# Tuning a nanobody against mannose-1-phosphate guanylyltransferase/mannose-6-phosphate isomerase

The starting design is a 122-residue nanobody lying across strands and loops of its target, mannose-1-phosphate guanylyltransferase/mannose-6-phosphate isomerase. All structures and outcomes here are computed predictions, unverified by experiment.

Target: MQGFVDNIEALTEQNEDFRRVLYTGHNLQLVLMTLQPGDEIGEEVHDDRDQFFRIEVGSGEIWIDGKANQVKADDGIIVPQGASHNVVNTGKEPLRLYTIYGPPEHIDGTVHATAADAETGHEHFDGKTTE

Starting binder: QLQLVESGGGLVQPGGSLRLSCEASGFTVSTSYNGWYRQAPGKQRELVAFIFMRGSTYYADSVKGRFTISRDNAKNTVYLQMNSLRPEDTAIYYCATRLPNDDDTGKLPEYWGKGTPVTVSS

Predicted complex (target, then binder):
Amino acid sequence: MQGFVDNIEALTEQNEDFRRVLYTGHNLQLVLMTLQPGDEIGEEVHDDRDQFFRIEVGSGEIWIDGKANQVKADDGIIVPQGASHNVVNTGKEPLRLYTIYGPPEHIDGTVHATAADAETGHEHFDGKTTE
Amino acid sequence: QLQLVESGGGLVQPGGSLRLSCEASGFTVSTSYNGWYRQAPGKQRELVAFIFMRGSTYYADSVKGRFTISRDNAKNTVYLQMNSLRPEDTAIYYCATRLPNDDDTGKLPEYWGKGTPVTVSS
Repeated sequence: MQGFVDNIEALTEQNEDFRRVLYTGHNLQLVLMTLQPGDEIGEEVHDDRDQFFRIEVGSGEIWIDGKANQVKADDGIIVPQGASHNVVNTGKEPLRLYTIYGPPEHIDGTVHATAADAETGHEHFDGKTTE
Repeated sequence: QLQLVESGGGLVQPGGSLRLSCEASGFTVSTSYNGWYRQAPGKQRELVAFIFMRGSTYYADSVKGRFTISRDNAKNTVYLQMNSLRPEDTAIYYCATRLPNDDDTGKLPEYWGKGTPVTVSS
């Protein structure tokens, strides 16, 4: 197996897709996200996974169990399983981040070019890893 | 001039219903972030329900399944439908909004209404 070794900051800064799955292991899934101003991931609860976020560019908010938290570049965020959450780009520039699901949420290789594509293109992890 | 005007509060029996209205002027509710908060005597103000710009919603655990936040863009109004009311829901209810701004910090200015009182008592 080769695994994944790359500059995640650079990949995150260059990403133009709302969601792009980069690598899917059995227990971790690495996903790039870019939210345009006013975009949001959407209020949701993951009963079966923790989720890590790292902000690389921009600023916005993460709501965790009804509490708004300001976030900016270099902030790290952990949303534990069972917490209600939403990431919102409240700024005027793209919010560029990567996230790690533990375990995977999305089908390996999934790309949603826009937030609208993500709203209509529902999919869920099918057990198939990158390697 | 930005204004938020709440209405629809009053006295209601336990198990009853009320619909609160928050009429906005000076900005558009569909391009802002809107919430209902409440404050009972001697207590901290708490978030009750929130609607994000894209339409997803959050509810406090104490009101889930009983309250519904919504907006009517044609009337520029945010609503809180309150069903199965309990004495513990007695409070002053406030509409609040957060507006996008030109500041690149992501910090949104907040605006508050004056509140509408709700009393749930037999």

The binder's CDR2 loop sets aromatic rings against the target's Trp63, Gly66 and Val88, and hydrogen-bonds to its Glu40. In CDR3, Arg98 pairs with target Glu61, while backbone hydrogen bonds reach target Ser59, Thr90 and Lys92.

## Tyrosine 58 to arginine

Does this variant outperform the starting design?

Prediction: No, it underperforms badly.

Tyr58 rests against target Glu43, Asp65 and Gly66 and hydrogen-bonds to the Asp65 backbone. Arginine leaves the binder without a reliable placement, suggesting that a positive charge cannot replace the ring, even beside acidic residues.

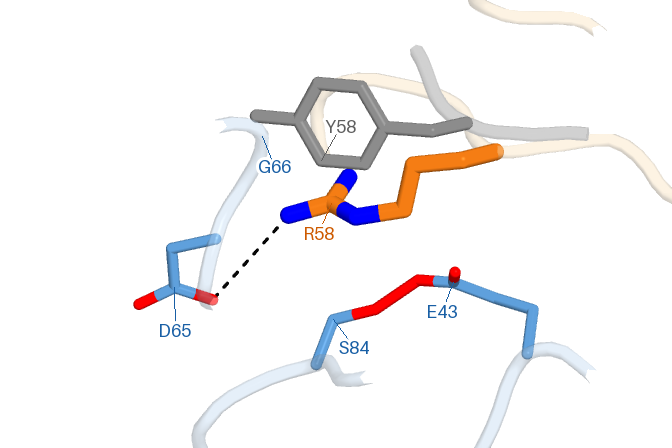
Tyrosine 58 (gray) to arginine (orange), with target Glu43, Asp65, Gly66 and Ser84 in blue. Throughout, dashed lines are the polar contacts of just the one model drawn; the discussion ignores those that don't recur across predictions.

## Methionine 53 to arginine, arginine 54 to serine

Weaker or stronger with this pair?

Prediction: Neither, so the starting design stays.

Ser54 gives up arginine's salt bridge to target Asp39. Both new residues hydrogen-bond to target Glu40, while binder Ser56 loses its bond there. These changes may cancel out.

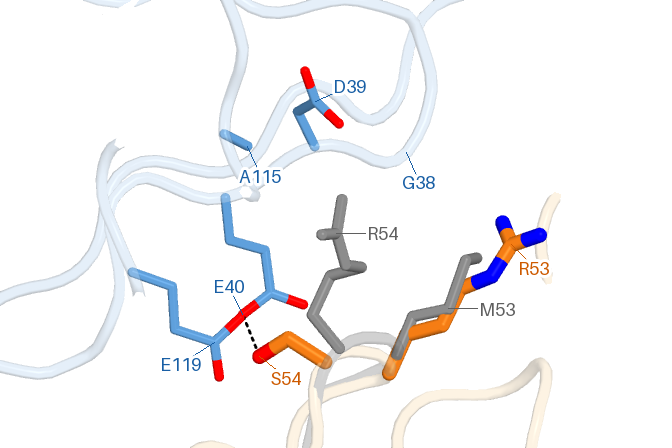
Methionine 53 to arginine and arginine 54 to serine, near target Gly38, Asp39 and Glu40.

## Arginine 54 to alanine, lysine 107 to glutamate

Would you keep this variant or drop it?

Prediction: Keep it; binding improves, making this the best design so far.

Ala54 still touches target Glu40 but loses the backbone bond and the Asp39 salt bridge. Glu107 settles against target Gln70, which lysine only grazes. Elsewhere, binder Ser56 gains a backbone bond to Glu40 and Tyr33 reaches target Thr90, though Tyr58 loses its hydrogen bond. Neither substitution can take sole credit.

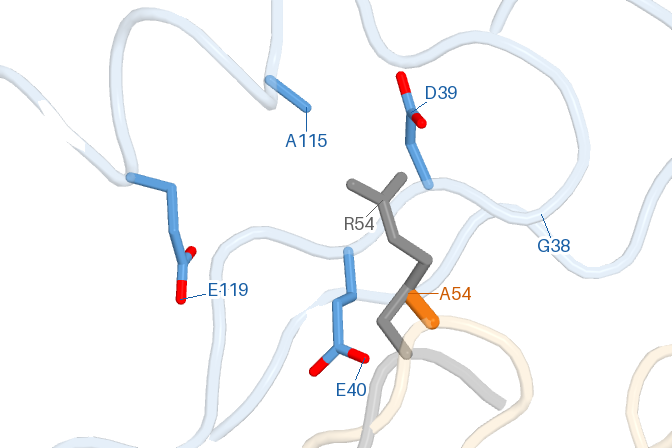
Arginine 54 to alanine, near target Gly38, Asp39 and Glu40.

## Methionine 53 to isoleucine, glutamate 107 to lysine

Quick question: does this pair improve binding?

Prediction: No, it binds worse and is dropped.

Ile53 loses methionine's faint contact with target Gly38, while Lys107 still meets target Gln70. Binder Asp102 trades a salt bridge with target Lys92 for a backbone bond, which may contribute. Either substitution could be responsible.

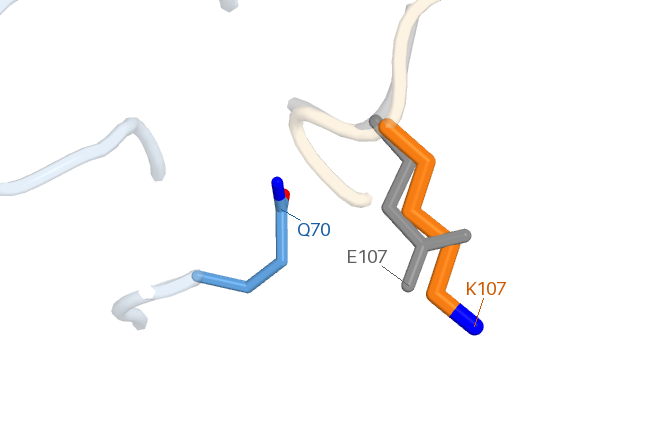
Glutamate 107 to lysine, beside target Gln70.

## Threonine 105 to serine

Were the binder to carry serine here, how would it fare?

Prediction: Likely on par with the best design so far, which keeps threonine.

The backbone bond to target Ser59 lapses, while binder Phe52 gains contact with target Asn86, perhaps compensating.

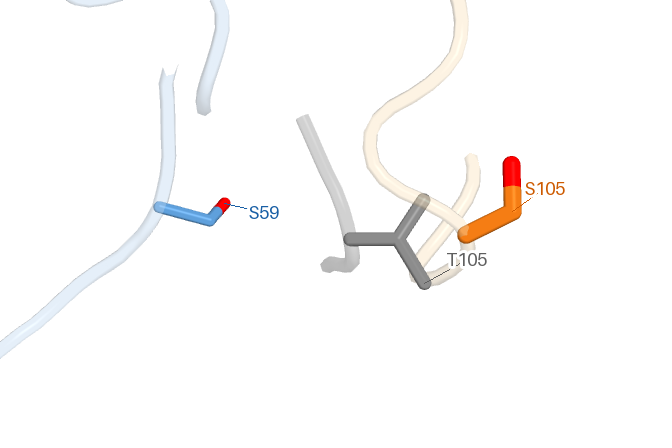
Threonine 105 to serine, beside target Ser59.

## Phenylalanine 50 to methionine, glycine 55 to serine

Does this variant outperform the best design so far?

Prediction: No, it falls far behind.

Phe50 leans on target Trp63 and Gly55 skims target Glu40, but the variant has no dependable bound arrangement. Losing aromatic packing could be the cause, as could losing glycine's backbone freedom.

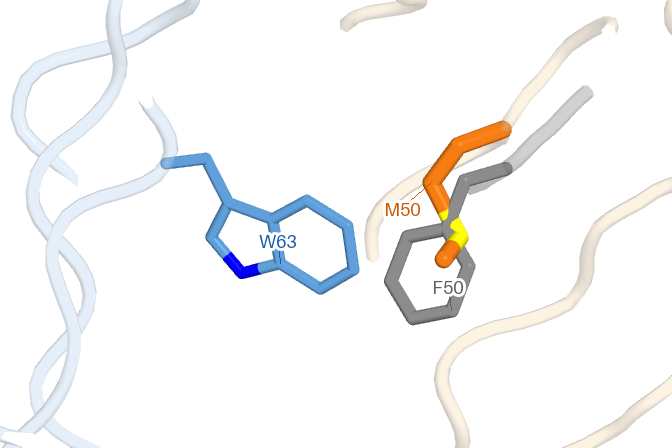
Phenylalanine 50 to methionine, beside target Trp63.

## Leucine 99 to isoleucine

Weaker or stronger with isoleucine?

Prediction: Stronger, and the substitution carries forward.

Neither side chain makes lasting contact with the target, though binder Phe52 picks up target Asn86. The contacts offer little explanation; isoleucine's branch near the backbone may help shape CDR3.

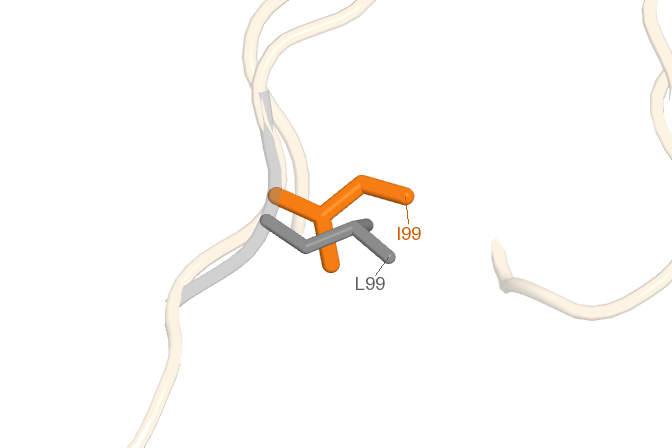
Leucine 99 to isoleucine, with no target residue close enough to draw.

## Threonine 105 to serine, alongside Ile99

Would you keep or drop serine in this new setting?

Prediction: Either way; binding hardly shifts, and threonine stays.

This time both residues make the backbone bond to target Ser59. Taken together, the two serine variants suggest that threonine's methyl group matters little.

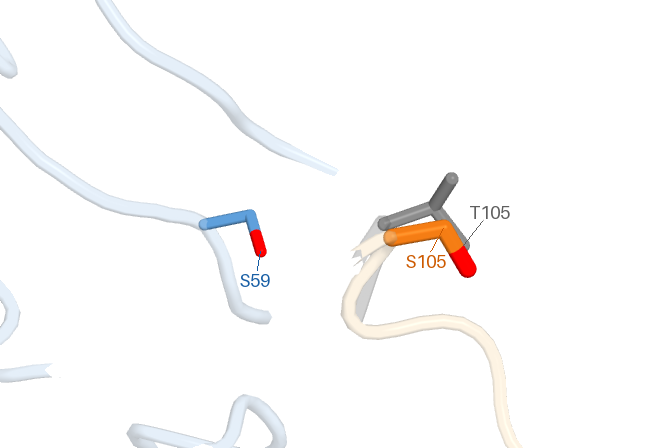
Threonine 105 to serine, next to target Ser59.

## Asparagine 101 to leucine, proline 109 to lysine

Do these CDR3 substitutions make the binder bind better?

Prediction: Yes, binding goes up, and both carry forward.

Residue 101 only brushes target Lys92 before and after, and neither residue at 109 holds a target contact. Binder Thr105 gains a backbone bond to target Gln70, so the pair may work by adjusting the loop.

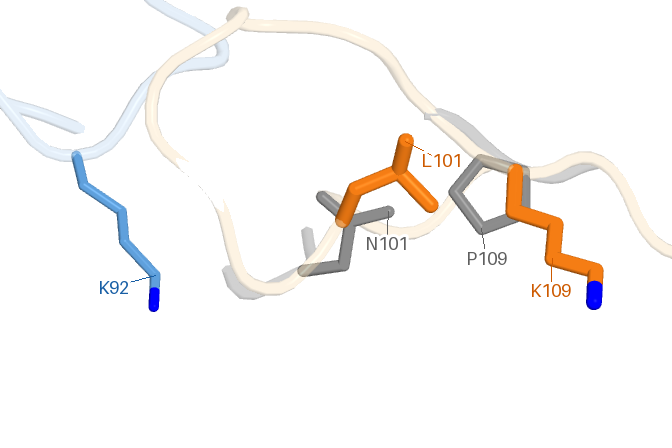
Asparagine 101 to leucine and proline 109 to lysine, with target Lys92.

## Phenylalanine 52 to histidine

How would the binder fare with histidine in this CDR2 position?

Prediction: Likely worse than the best design so far.

Both rings sit against target Trp63 and Val88, so no lost contact explains it. The smaller, more polar histidine probably suits this hydrophobic patch less well.

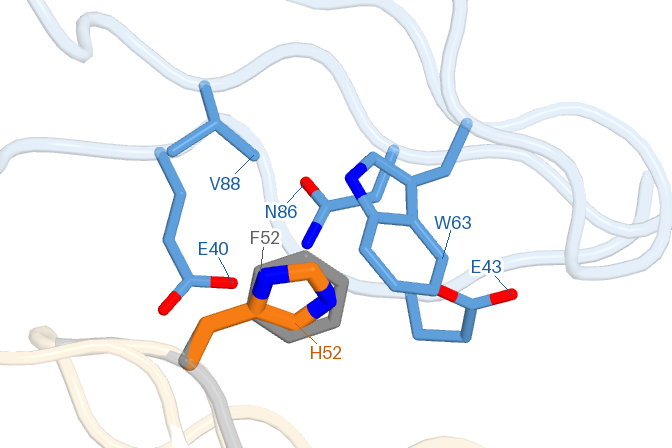
Phenylalanine 52 to histidine, near target Trp63, Asn86 and Val88.

## Tyrosine 58 to methionine, arginine 98 to leucine

Does this pair outperform the best design so far?

Prediction: No, it underperforms by a wide margin.

Met58 keeps target Glu43 and Gly66 but exchanges Asp65 for Trp63. Leu98 also meets Trp63, giving up the salt bridge to target Glu61. The added hydrophobic contact apparently cannot repay the combined loss of ring and charge.

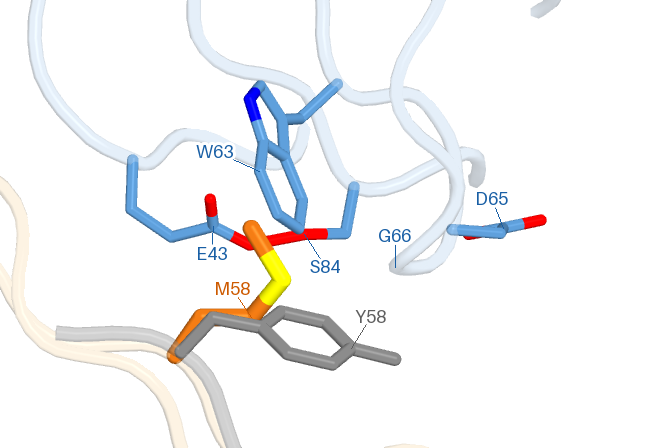
Tyrosine 58 to methionine, near target Glu43, Trp63, Asp65 and Gly66.

## Arginine 98 to tryptophan

Weaker or stronger with tryptophan?

Prediction: Much weaker.

The salt bridge to target Glu61 gives way to glancing contact with Trp63 and Ala68. Binder Gly55 and Ser56 also lose backbone bonds to target Glu40. Despite new contacts elsewhere, the result suggests that the charge pair helps seat the whole binder.

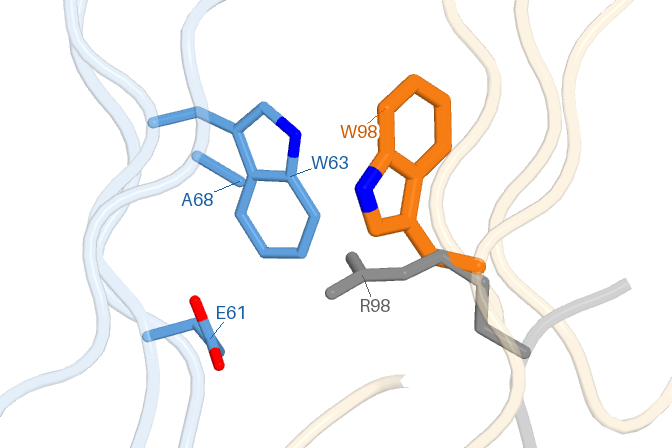
Arginine 98 to tryptophan, near target Glu61, Trp63 and Ala68.

## Tyrosine 33 to serine, serine 56 to asparagine

Keep this variant or drop it?

Prediction: Drop it; binding suffers greatly.

In CDR1, little Ser33 loses tyrosine's hold on target Val88 and Thr90. Asn56 retains a hydrogen bond to target Glu40 but loses the backbone bond there and the bond to target Asn86. Either change could do the damage.

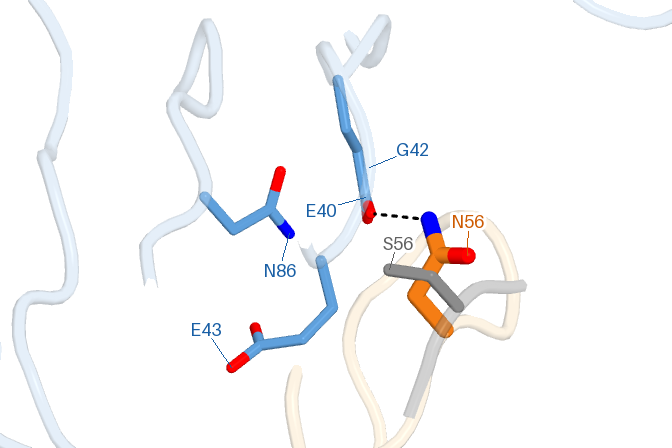
Serine 56 to asparagine, near target Glu40, Gly42, Glu43 and Asn86.

## Tyrosine 58 to alanine, glutamate 107 to aspartate

Quick question: does binding improve with these two?

Prediction: No, it gets far worse.

Ala58 keeps target Glu43 but no longer reaches Asp65 or Gly66, while either acid at 107 only grazes target Gln70. The missing ring is the likelier cause, in line with the other Tyr58 replacements, though this variant does not isolate it.

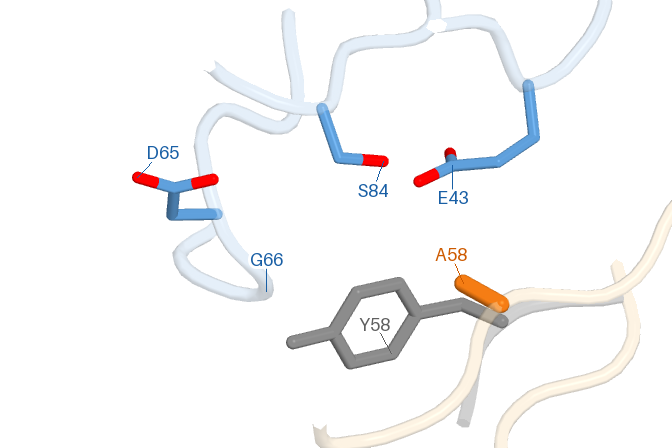
Tyrosine 58 to alanine, near target Glu43, Asp65, Gly66 and Ser84.

## Aspartate 102 to tryptophan

Were CDR3 to carry tryptophan here, how would the binder fare?

Prediction: Likely better than the best design so far, so it is kept.

Asp102's salt bridge to target Lys92 disappears, and the broad indole ring lies against target Pro37, Thr90 and Gly91. Covering these loops plausibly pays more than the charge pair does. Binder Ser56 also gains a bond to the target's Glu43 backbone, while Thr105 loses its bond to target Gln70.

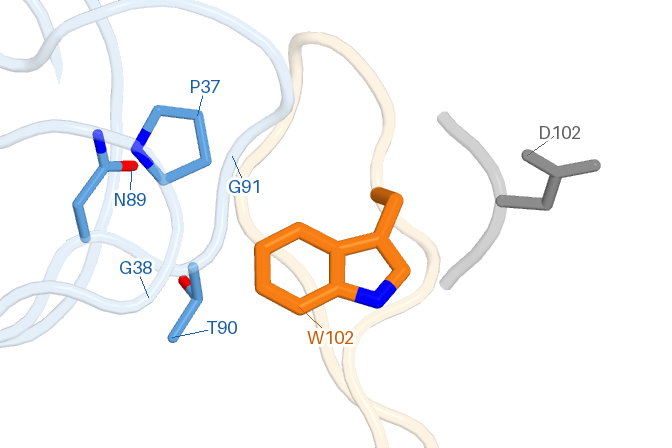
Aspartate 102 to tryptophan, with the old binder laid onto the new pose, near target Pro37, Thr90 and Gly91.

## The resulting design

The best design overall is predicted to bind far better than the start. It carries arginine 54 to alanine, leucine 99 to isoleucine, asparagine 101 to leucine, aspartate 102 to tryptophan, lysine 107 to glutamate and proline 109 to lysine.

Final binder: QLQLVESGGGLVQPGGSLRLSCEASGFTVSTSYNGWYRQAPGKQRELVAFIFMAGSTYYADSVKGRFTISRDNAKNTVYLQMNSLRPEDTAIYYCATRIPLWDDTGELKEYWGKGTPVTVSS

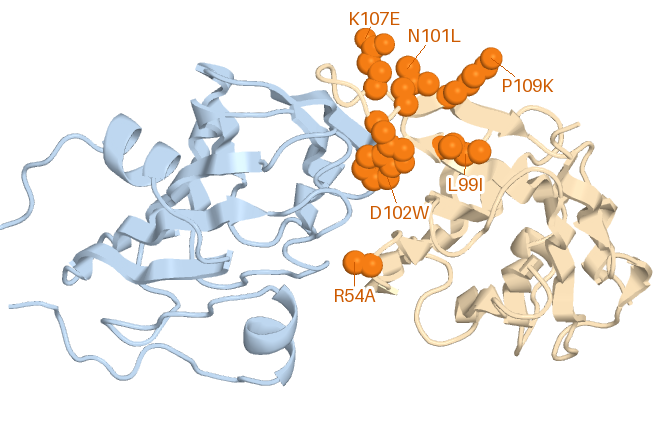
The final complex, with the target pale blue, the binder pale orange and the changed side chains as orange spheres.

## What this target wants

The predictions favor an aromatic binder face: Phe50 and Phe52 against target Trp63, Tyr33 over target Val88 and Thr90, Tyr58 across target Glu43, Asp65 and Gly66, and Trp102 on the loops around target Pro37 and Gly91. They also favor positively charged Arg98 opposite target Glu61, and a small hydrogen-bonding Ser56 between target Glu40 and Asn86. Positions 33, 50 and 56 are tested only in paired substitutions, so their roles are less certain.

They disfavor replacing those rings with smaller or more polar side chains, or exchanging Arg98 for a hydrophobic residue. Yet salt bridges differ in value: those from binder positions 54 and 102 appear expendable. CDR3 residues off the interface, such as Ile99, also deserve attention, since they can improve predicted binding without a steady contact of their own.